# Tuning a nanobody against a Streptomyces NUDIX protein

The target is a NUDIX domain-containing protein from Streptomyces. The binding site lies mostly on its beta strands, where hydrophobic side chains mix with polar and positively charged ones, and extends onto nearby loops.

Target sequence: MIECVRAVLLTPAGRLLLIRRTWPGATPYRVFPGGHVEPDDPGLRAALVREIREETGAEPQITGLLHVLADAHQRQYFYLARIRSWSRRTAPVRSSPTRTAASTGSRKSR

Starting nanobody: QVQLVESGGGLVQAGGSLRLSCGASGTTSNIFLTGWYRQASGKQRELVASIDIASYTRYADSVKGRFTISRDNAKNTVYLQMNSLKPEDTAVYYCKAEAIKGITSEDYWGQGTQVTVSS

In silico complex, binder last:
Amino acid sequence: MIECVRAVLLTPAGRLLLIRRTWPGATPYRVFPGGHVEPDDPGLRAALVREIREETGAEPQITGLLHVLADAHQRQYFYLARIRSWSRRTAPVRSSPTRTAASTGSRKSR
Amino acid sequence: QVQLVESGGGLVQAGGSLRLSCGASGTTSNIFLTGWYRQASGKQRELVASIDIASYTRYADSVKGRFTISRDNAKNTVYLQMNSLKPEDTAVYYCKAEAIKGITSEDYWGQGTQVTVSS
């Protein structure tokens, strides 16, 4: 069972922040910020904070668990979260074209 | 999988009030954000107000203090109370819901309801 955490991440303006994924030969798509829970994560909320920092550079304010989506292989935990403002490494990544220079799956800042 | 139906629009004199309703049906448990948008003839659709599942609200500057968004979870309905209406508020008002679908979001729109404010 693979565990994943996702954020329904809202900006102060009330806009949903999504991560734009781009891969060679694939149509770009957008997903909630998040990813796999790692063995070193102390818990689900800590994993989500780590993922949000990695993907947006922002420190999220997590409100609570909204939804769990599970099948035979994965369990996805969806949290409501907000960012107040972001600084040097953060930007809303909605609808913006960005390519990851490395094949890490991480997005660069806009 | 979510259907939105707006109601409550109509013709009103400047200074008057209207309350719009957005009823949601279908798989509504995944909705995390509901908003009202408006589109005046020849203009782009703009956000008027939104309310998230934790009841945090946001308003466009042009309506702040005059409009109030609220939600009744028992009825799966979001309201927009519009007071002190001006001719500039004349537009088609649309309800939008944003919901979790897999690992992304999906948007749903109502059909729109006309609000006409006469001087």
């Amino acid at each position: 069972m693979i565990e994943c955490v996702r954020a329904v991440l809202l900006t102060p303006a009330g806009r949903l922040l999504l991560i734009r994924r781009t891969w060679p030969g694939a149509t770009p798509y957008r997903v909630f910020p998040g990813g796999h829970v790692e063995p070193d994560d102390p818990g689900l909320r800590a994993a989500l904070v780590r993922e949000i920092r990695e993907e947006t550079g922002a420190e999220p304010q997590i409100t609570g668990l909204l939804h769990v989506l599970a099948d035979a292989h994965q369990r996805q935990y969806f949290y409501l979260a907000r960012i107040r403002s972001w600084s040097r490494r953060t930007a809303p990544v909605r609808s913006s074209p960005t390519r990851t220079a490395a094949s890490t799956g991480s997005r660069k800042s806009r | 999988q979510v259907q939105l139906v707006e109601s409550g629009g109509g013709l009103v004199q400047a200074g008057g009030s209207l309350r719009l309703s957005c009823g949601a049906s279908g798989t509504t448990s995944n909705i995390f954000l509901t908003g009202w948008y408006r589109q005046a003839s020849g203009k782009q659709r703009e956000l008027v107000a939104s309310i998230d599942i934790a009841s945090y609200t946001r308003y466009a500057d042009s309506v702040k203090g005059r409009f109030t968004i609220s939600r009744d979870n028992a009825k799966n309905t979001v309201y927009l109370q519009m007071n002190s209406l001006k001719p500039e508020d004349t537009a088609v008002y649309y309800c939008k819901a944003e919901a979790i679908k897999g690992i992304t979001s999906e948007d749903y729109w109502g059909q729109g309801t006309q609000v006409t404010v006469s001087s």

All structures and outcomes here are computed, not measured, so each verdict on binding is a prediction from a modeled interface. Residues are numbered sequentially along each chain, without an antibody numbering scheme.

The 119-residue nanobody meets the target through its loops CDR1, CDR2 and CDR3. Both chains have an F32, so watch which is meant. Each mutant is made from, and compared with, the best design so far, called the parent sequence.

## 1. I103→V

I103 in CDR3 rests against target V31 and forms a backbone-to-backbone hydrogen bond with target F32. With valine, predicted binding is about the same, and the parent sequence stays. Both contacts survive, suggesting that isoleucine's extra carbon contributes little.

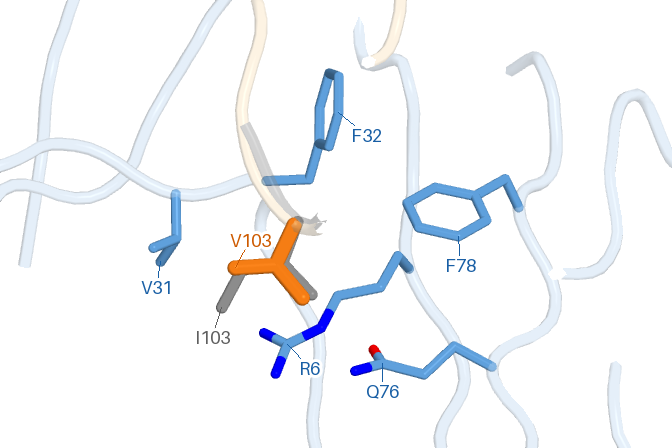
I103→V, with the old side chain in gray, the new one in orange, and target R6, V31, F32, Q76 and F78 in blue. Throughout, dashed lines are the polar contacts of just the one model drawn; a bond that most other predictions lack is treated as absent in the text.

## 2. K101→R

K101 in CDR3 has no consistent contact with the target. Arginine leaves predicted affinity essentially unchanged and is not kept. It preserves the positive charge and likewise finds no steady partner. Elsewhere, nanobody K96 comes near the like-charged target R110, with no evident net cost.

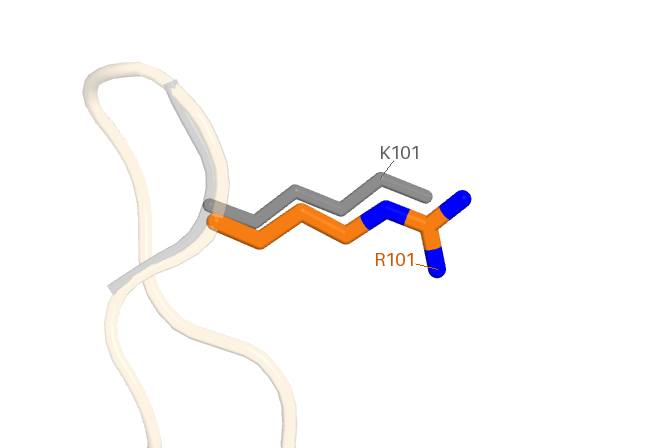
K101→R, with no target residue close enough to be drawn.

## 3. I103→A

This substitution trims the isoleucine lying against target V31 to a methyl group. Predicted binding is weaker, so I103 stays. Alanine still touches V31 and keeps the backbone bond to target F32, so the contacts alone do not explain the loss. It may simply bury too little hydrophobic surface.

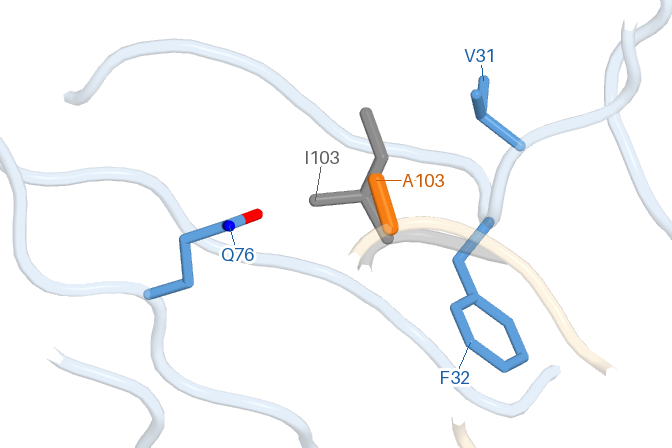
I103→A near target V31, F32 and Q76, with the old binder laid onto the new pose.

## 4. D52→T

D52 in CDR2 lies against target L10 and forms a salt bridge with target R82. Threonine is computed to be unfavorable and is dropped.

It keeps the L10 contact but has no charge for the bridge, and the pose shifts. Nanobody N30, I53 and Y56 gain contacts, while R58 loses its hydrogen bonds to the backbone of target T11 and P12 and its contact with A13. The lost polar interactions probably outweigh the new packing.

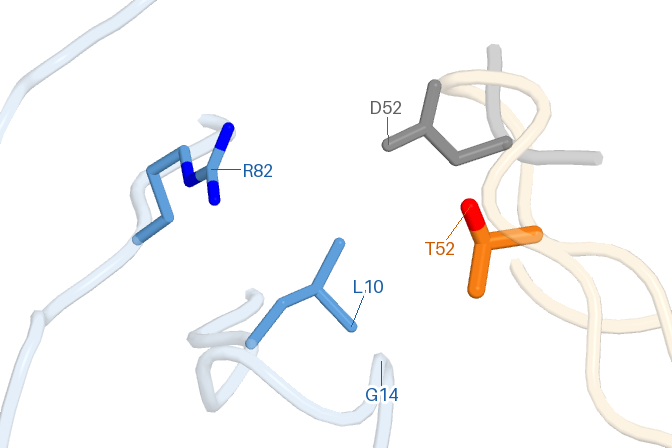
D52→T beside target L10, G14 and R82.

## 5. T104→G

T104 in CDR3 hydrogen-bonds to the backbone of target R30. Removing its side chain is predicted to weaken binding, and threonine remains. Glycine only grazes target R30, V31 and F32, and nanobody R58 also loses its bond to target T11. The missing hydrogen bonds are a likely cause, perhaps along with a floppier loop.

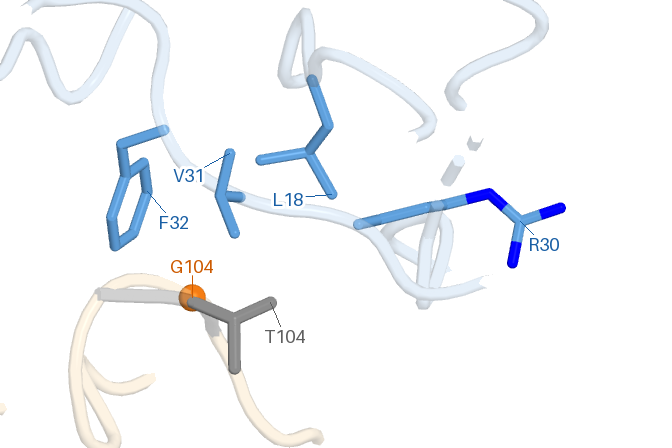
T104→G among target L18, R30, V31 and F32.

## 6. G102→N

G102 in CDR3 just brushes target L69 and F78. The asparagine mutant is about level by the score and is set aside. Its contact with those residues is equally faint, so the added amide appears to find nothing useful to do.

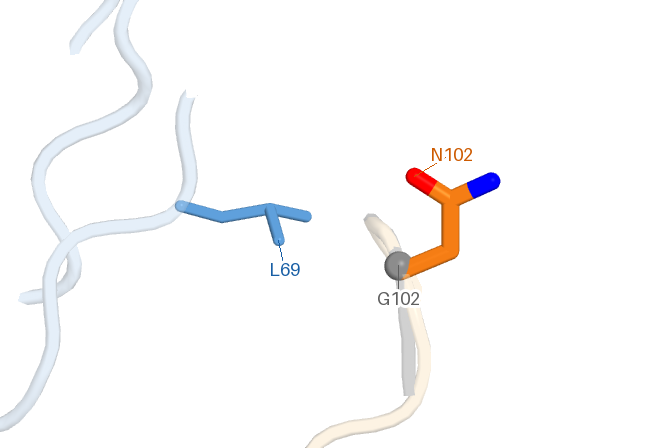
G102→N next to target L69.

## 7. I103→L

Leucine has the same atoms as the CDR3 isoleucine beside target V31, but branches farther from the backbone. Predicted affinity is higher, and this mutant becomes the parent sequence.

L103 keeps the V31 contact and the backbone bond to target F32, and also reaches target Q76. With valine neutral and alanine unfavorable, the position seems to need hydrophobic bulk, with leucine's shape fitting best.

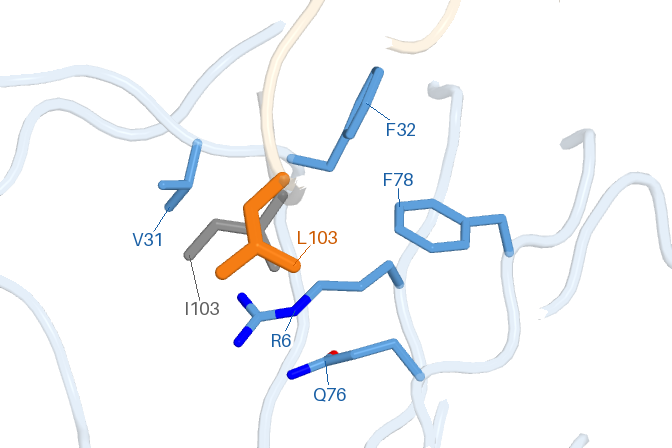
I103→L among target R6, V31, F32, Q76 and F78.

## 8. I53→A

I53 in CDR2 presses against target L66. Shortening it to alanine is predicted to strengthen binding, and A53 joins L103 in the parent sequence. Alanine only skims target L66 and L80, so added contact cannot explain the gain. Possibly the bulky isoleucine keeps the loop from settling comfortably.

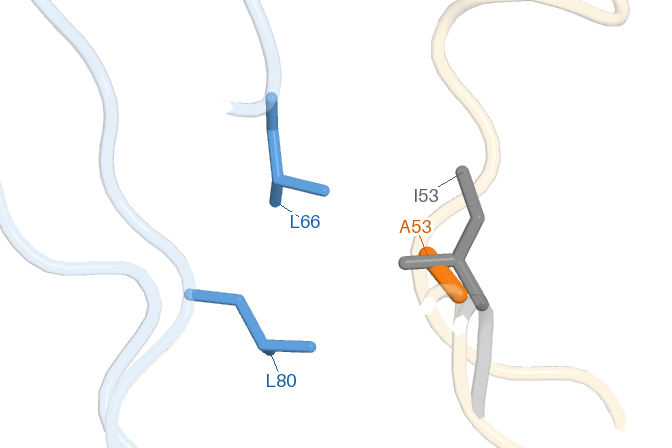
I53→A beside target L66 and L80.

## 9. S105→W

The small S105 in CDR3 sits against target F32. With tryptophan, predicted affinity is lower, so serine is retained. The large ring contacts target L16 and L18 in place of F32. It may be too big for serine's spot, and its new hydrophobic contacts apparently do not compensate.

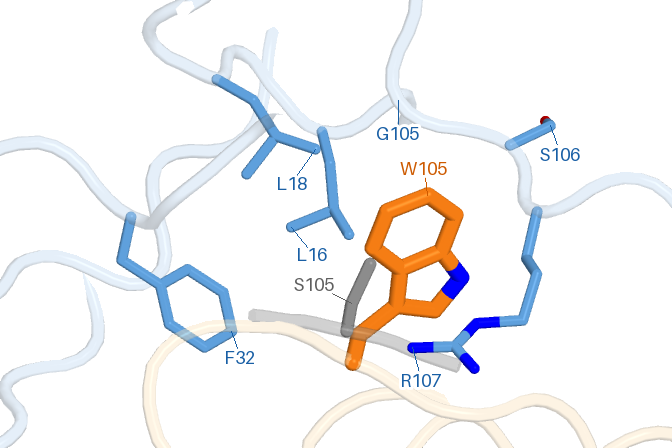
S105→W with nearby target residues, including L16, L18 and F32.

## 10. F32→N and A54→E

Nanobody F32 in CDR1 nestles against target V8, L16 and F32, while A54 in CDR2 touches target T63. With both replaced, predicted binding is far weaker, and neither substitution is kept.

The mutant cannot be placed reliably on the target, so its contacts are unknown. Taking an aromatic ring from a hydrophobic patch is plausibly costly, as is adding a charge near one, but the effects cannot be separated here.

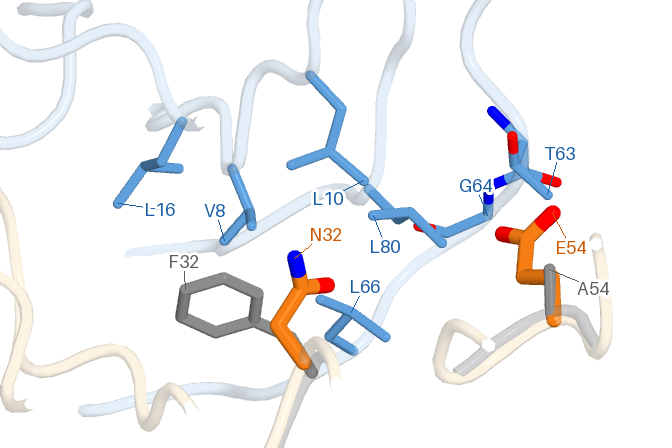
F32→N and A54→E, laid onto the earlier design's pose, near target residues including V8, L16, T63 and L66.

## 11. R58→N

R58 in CDR2 hydrogen-bonds to the backbone of target T11 and P12 and touches G14, but sits near the positive target R82. Asparagine is computed to be roughly neutral and is not adopted. It keeps the P12 bond and contacts target A13. Relief from charge repulsion may offset the lost T11 and G14 interactions.

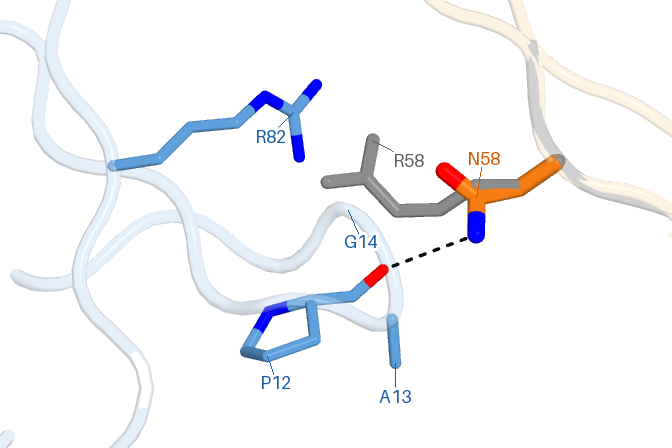
R58→N near target P12, A13, G14 and R82, with the old binder laid onto the new pose.

## 12. N30→L and L33→M

In CDR1, N30 scarcely reaches target H67, and L33 lightly brushes target L10 and G14. The double mutant is superior by the score, and both substitutions enter the parent sequence.

L30 now packs against H67, and M33 against L10 and G14. A nonpolar leucine and a longer, flexible methionine seem to close small gaps, although either could account for most of the gain.

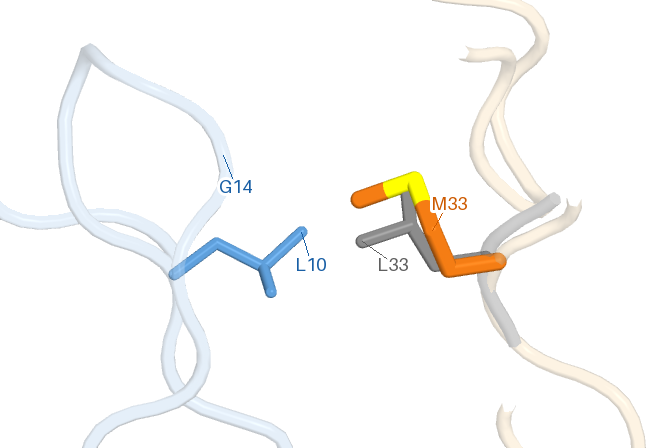
L33→M beside target L10 and G14.

## 13. R58→W and I100→V

Nanobody R58 now bonds to the backbone of target P12 and touches A13 and G14. I100 in CDR3 lies among target V8, F32, H67 and F78. Together, the substitutions are predicted to weaken binding, and both are discarded.

W58 retains only the A13 contact, while V100 loses V8 and H67. The missing hydrogen bond, the thinner hydrophobic packing, or both could be responsible.

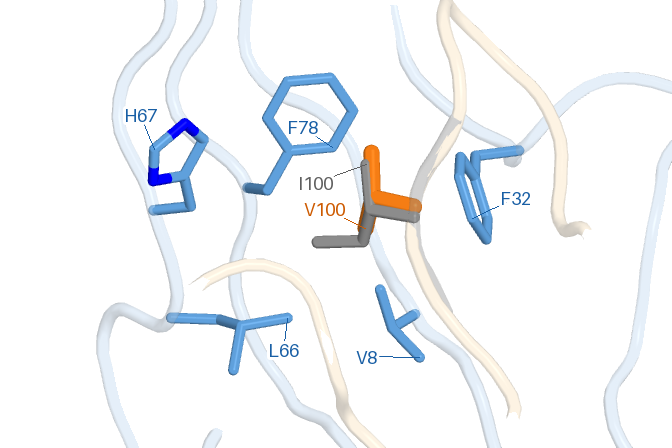
I100→V among target V8, F32, L66, H67 and F78.

## 14. R58→N

This substitution returns in a parent sequence carrying L30 and M33, where R58 contacts the target's P12 to G14 loop, close to R82. Predicted affinity again hardly moves, and arginine stays. N58 holds the P12 bond and A13 contact, giving up both the G14 contact and the like-charge pairing. Arginine itself therefore seems dispensable.

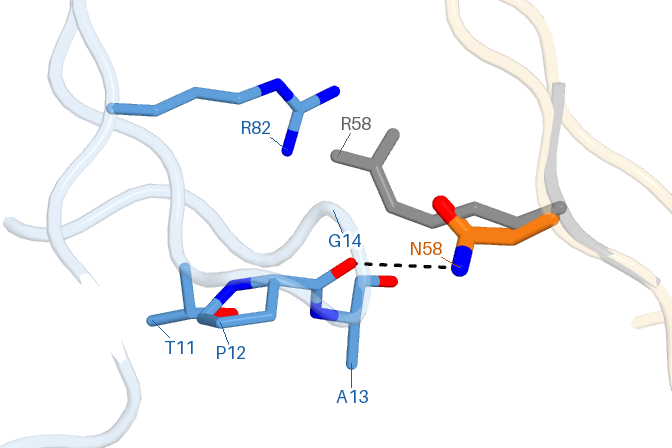
R58→N alongside target T11, P12, A13, G14 and R82.

## 15. A53→D

A53 in CDR2 makes only glancing contact with target L66 and L80. The aspartate mutant is inferior by the score, so alanine remains. D53 packs against L66, which probably costs the carboxylate some of its water without supplying a polar partner. Given the isoleucine result, this position appears to prefer something small and uncharged.

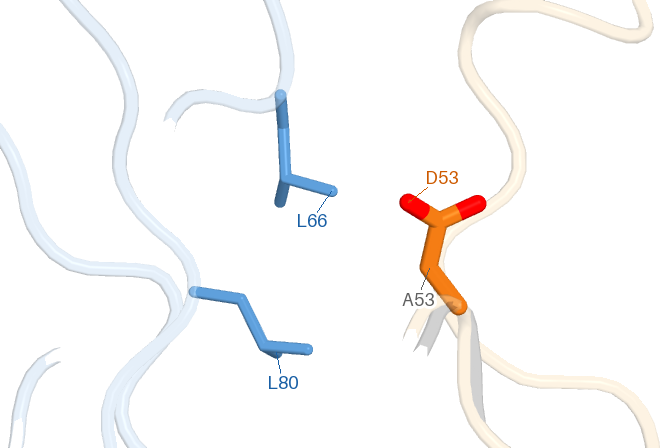
A53→D beside target L66 and L80.

## 16. D52→Y

In the current parent sequence, D52 touches target L10 but no longer shows the salt bridge to target R82. Predicted binding is weaker with tyrosine, and D52 is kept.

Y52 reaches target V8 and L10, and the pose shifts. Nanobody Y56 gains contacts, including a hydrogen bond to target T63, but M33 loses its packing and R58 its bond to target P12. Both replacements at position 52 move the nanobody, suggesting that aspartate helps seat it even without the bridge.

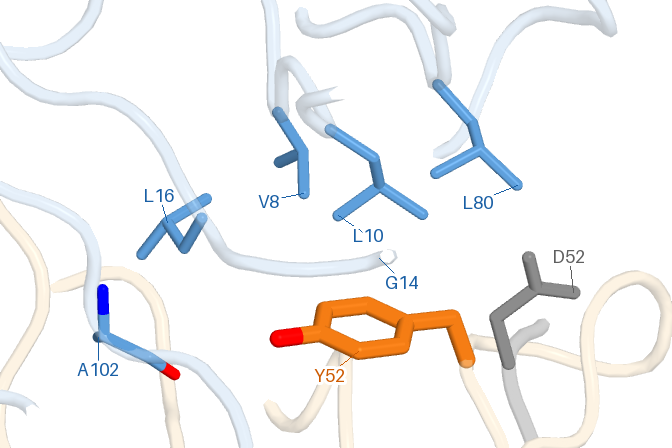
D52→Y with nearby target residues, including V8, L10, G14, L16 and L80.

## 17. A54→Y

A54 in CDR2 now only grazes target T63 and L80. Tyrosine makes little difference to predicted binding and is not carried forward.

The ring lies along target T63 through L66 and against L80, with a hydrogen bond to the backbone of L65. Nanobody F32 and D52 gain contacts too, while I100 loses target H67. The contacts do not readily explain why so much new packing brings no benefit.

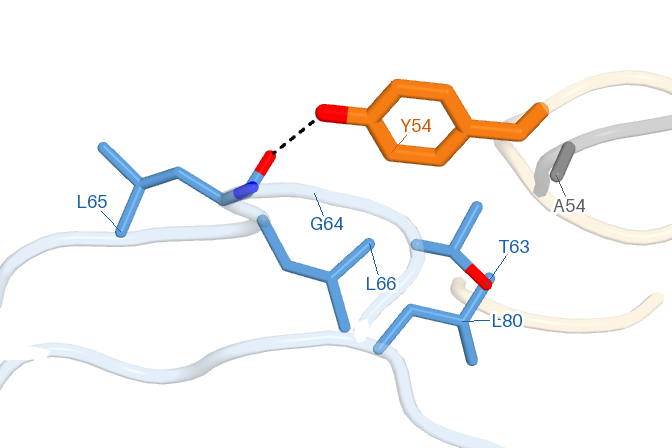
A54→Y alongside target T63, G64, L65, L66 and L80.

## 18. G102→N

G102 in CDR3 now sits at the fringe of target F32, L69 and F78. Asparagine is again computed to be about neutral, leaving the parent sequence in place. It merely brushes L69 and F78, consistent with a position that has room for this side chain but offers it no partner.

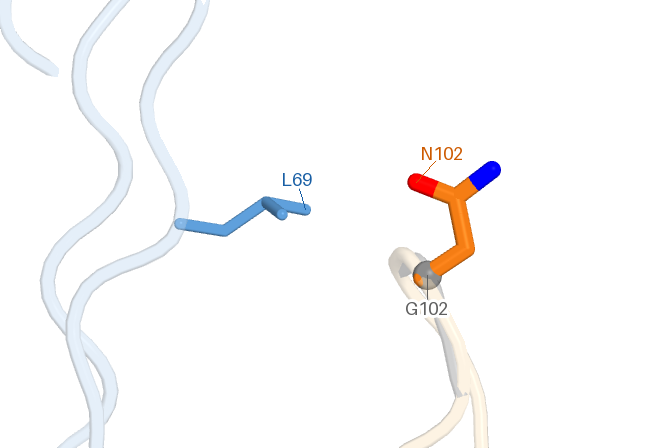
G102→N next to target L69.

## What this target wants from a binder

The best design carries N30→L, L33→M, I53→A and I103→L. Its predicted binding is far stronger than that of the starting nanobody, and its interface is modeled with confidence.

Final sequence: QVQLVESGGGLVQAGGSLRLSCGASGTTSLIFMTGWYRQASGKQRELVASIDAASYTRYADSVKGRFTISRDNAKNTVYLQMNSLKPEDTAVYYCKAEAIKGLTSEDYWGQGTQVTVSS

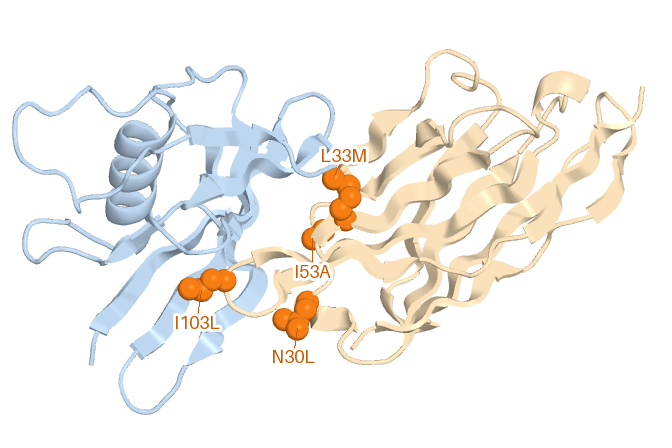
The final complex, with the target in pale blue, the nanobody in pale orange, and side chains that differ from the start as orange spheres.

The predictions favor well-fitted hydrophobic side chains over the target's strands. Nanobody F32 covers target V8 and L16, I100 meets V8, F32, H67 and F78, and L103 lies against R6, V31, Q76 and F78. Nanobody L30 and M33, favored as a pair, add packing on target H67, L10 and G14.

Around this core, the favored designs hydrogen-bond to the target's backbone: the main chain of L103 to target F32, T104 to target R30, and arginine or asparagine at 58 to target P12. The predictions also prefer aspartate at nanobody position 52, a small uncharged residue at 53, and serine over tryptophan at 105.

They argue against shrinking position 103 to alanine or 104 to glycine, and against the pairs F32→N with A54→E and R58→W with I100→V. Extra contact alone is a poor guide: tyrosine at 54 touches much more for no predicted gain, while alanine at 53 touches less and is predicted to bind more strongly.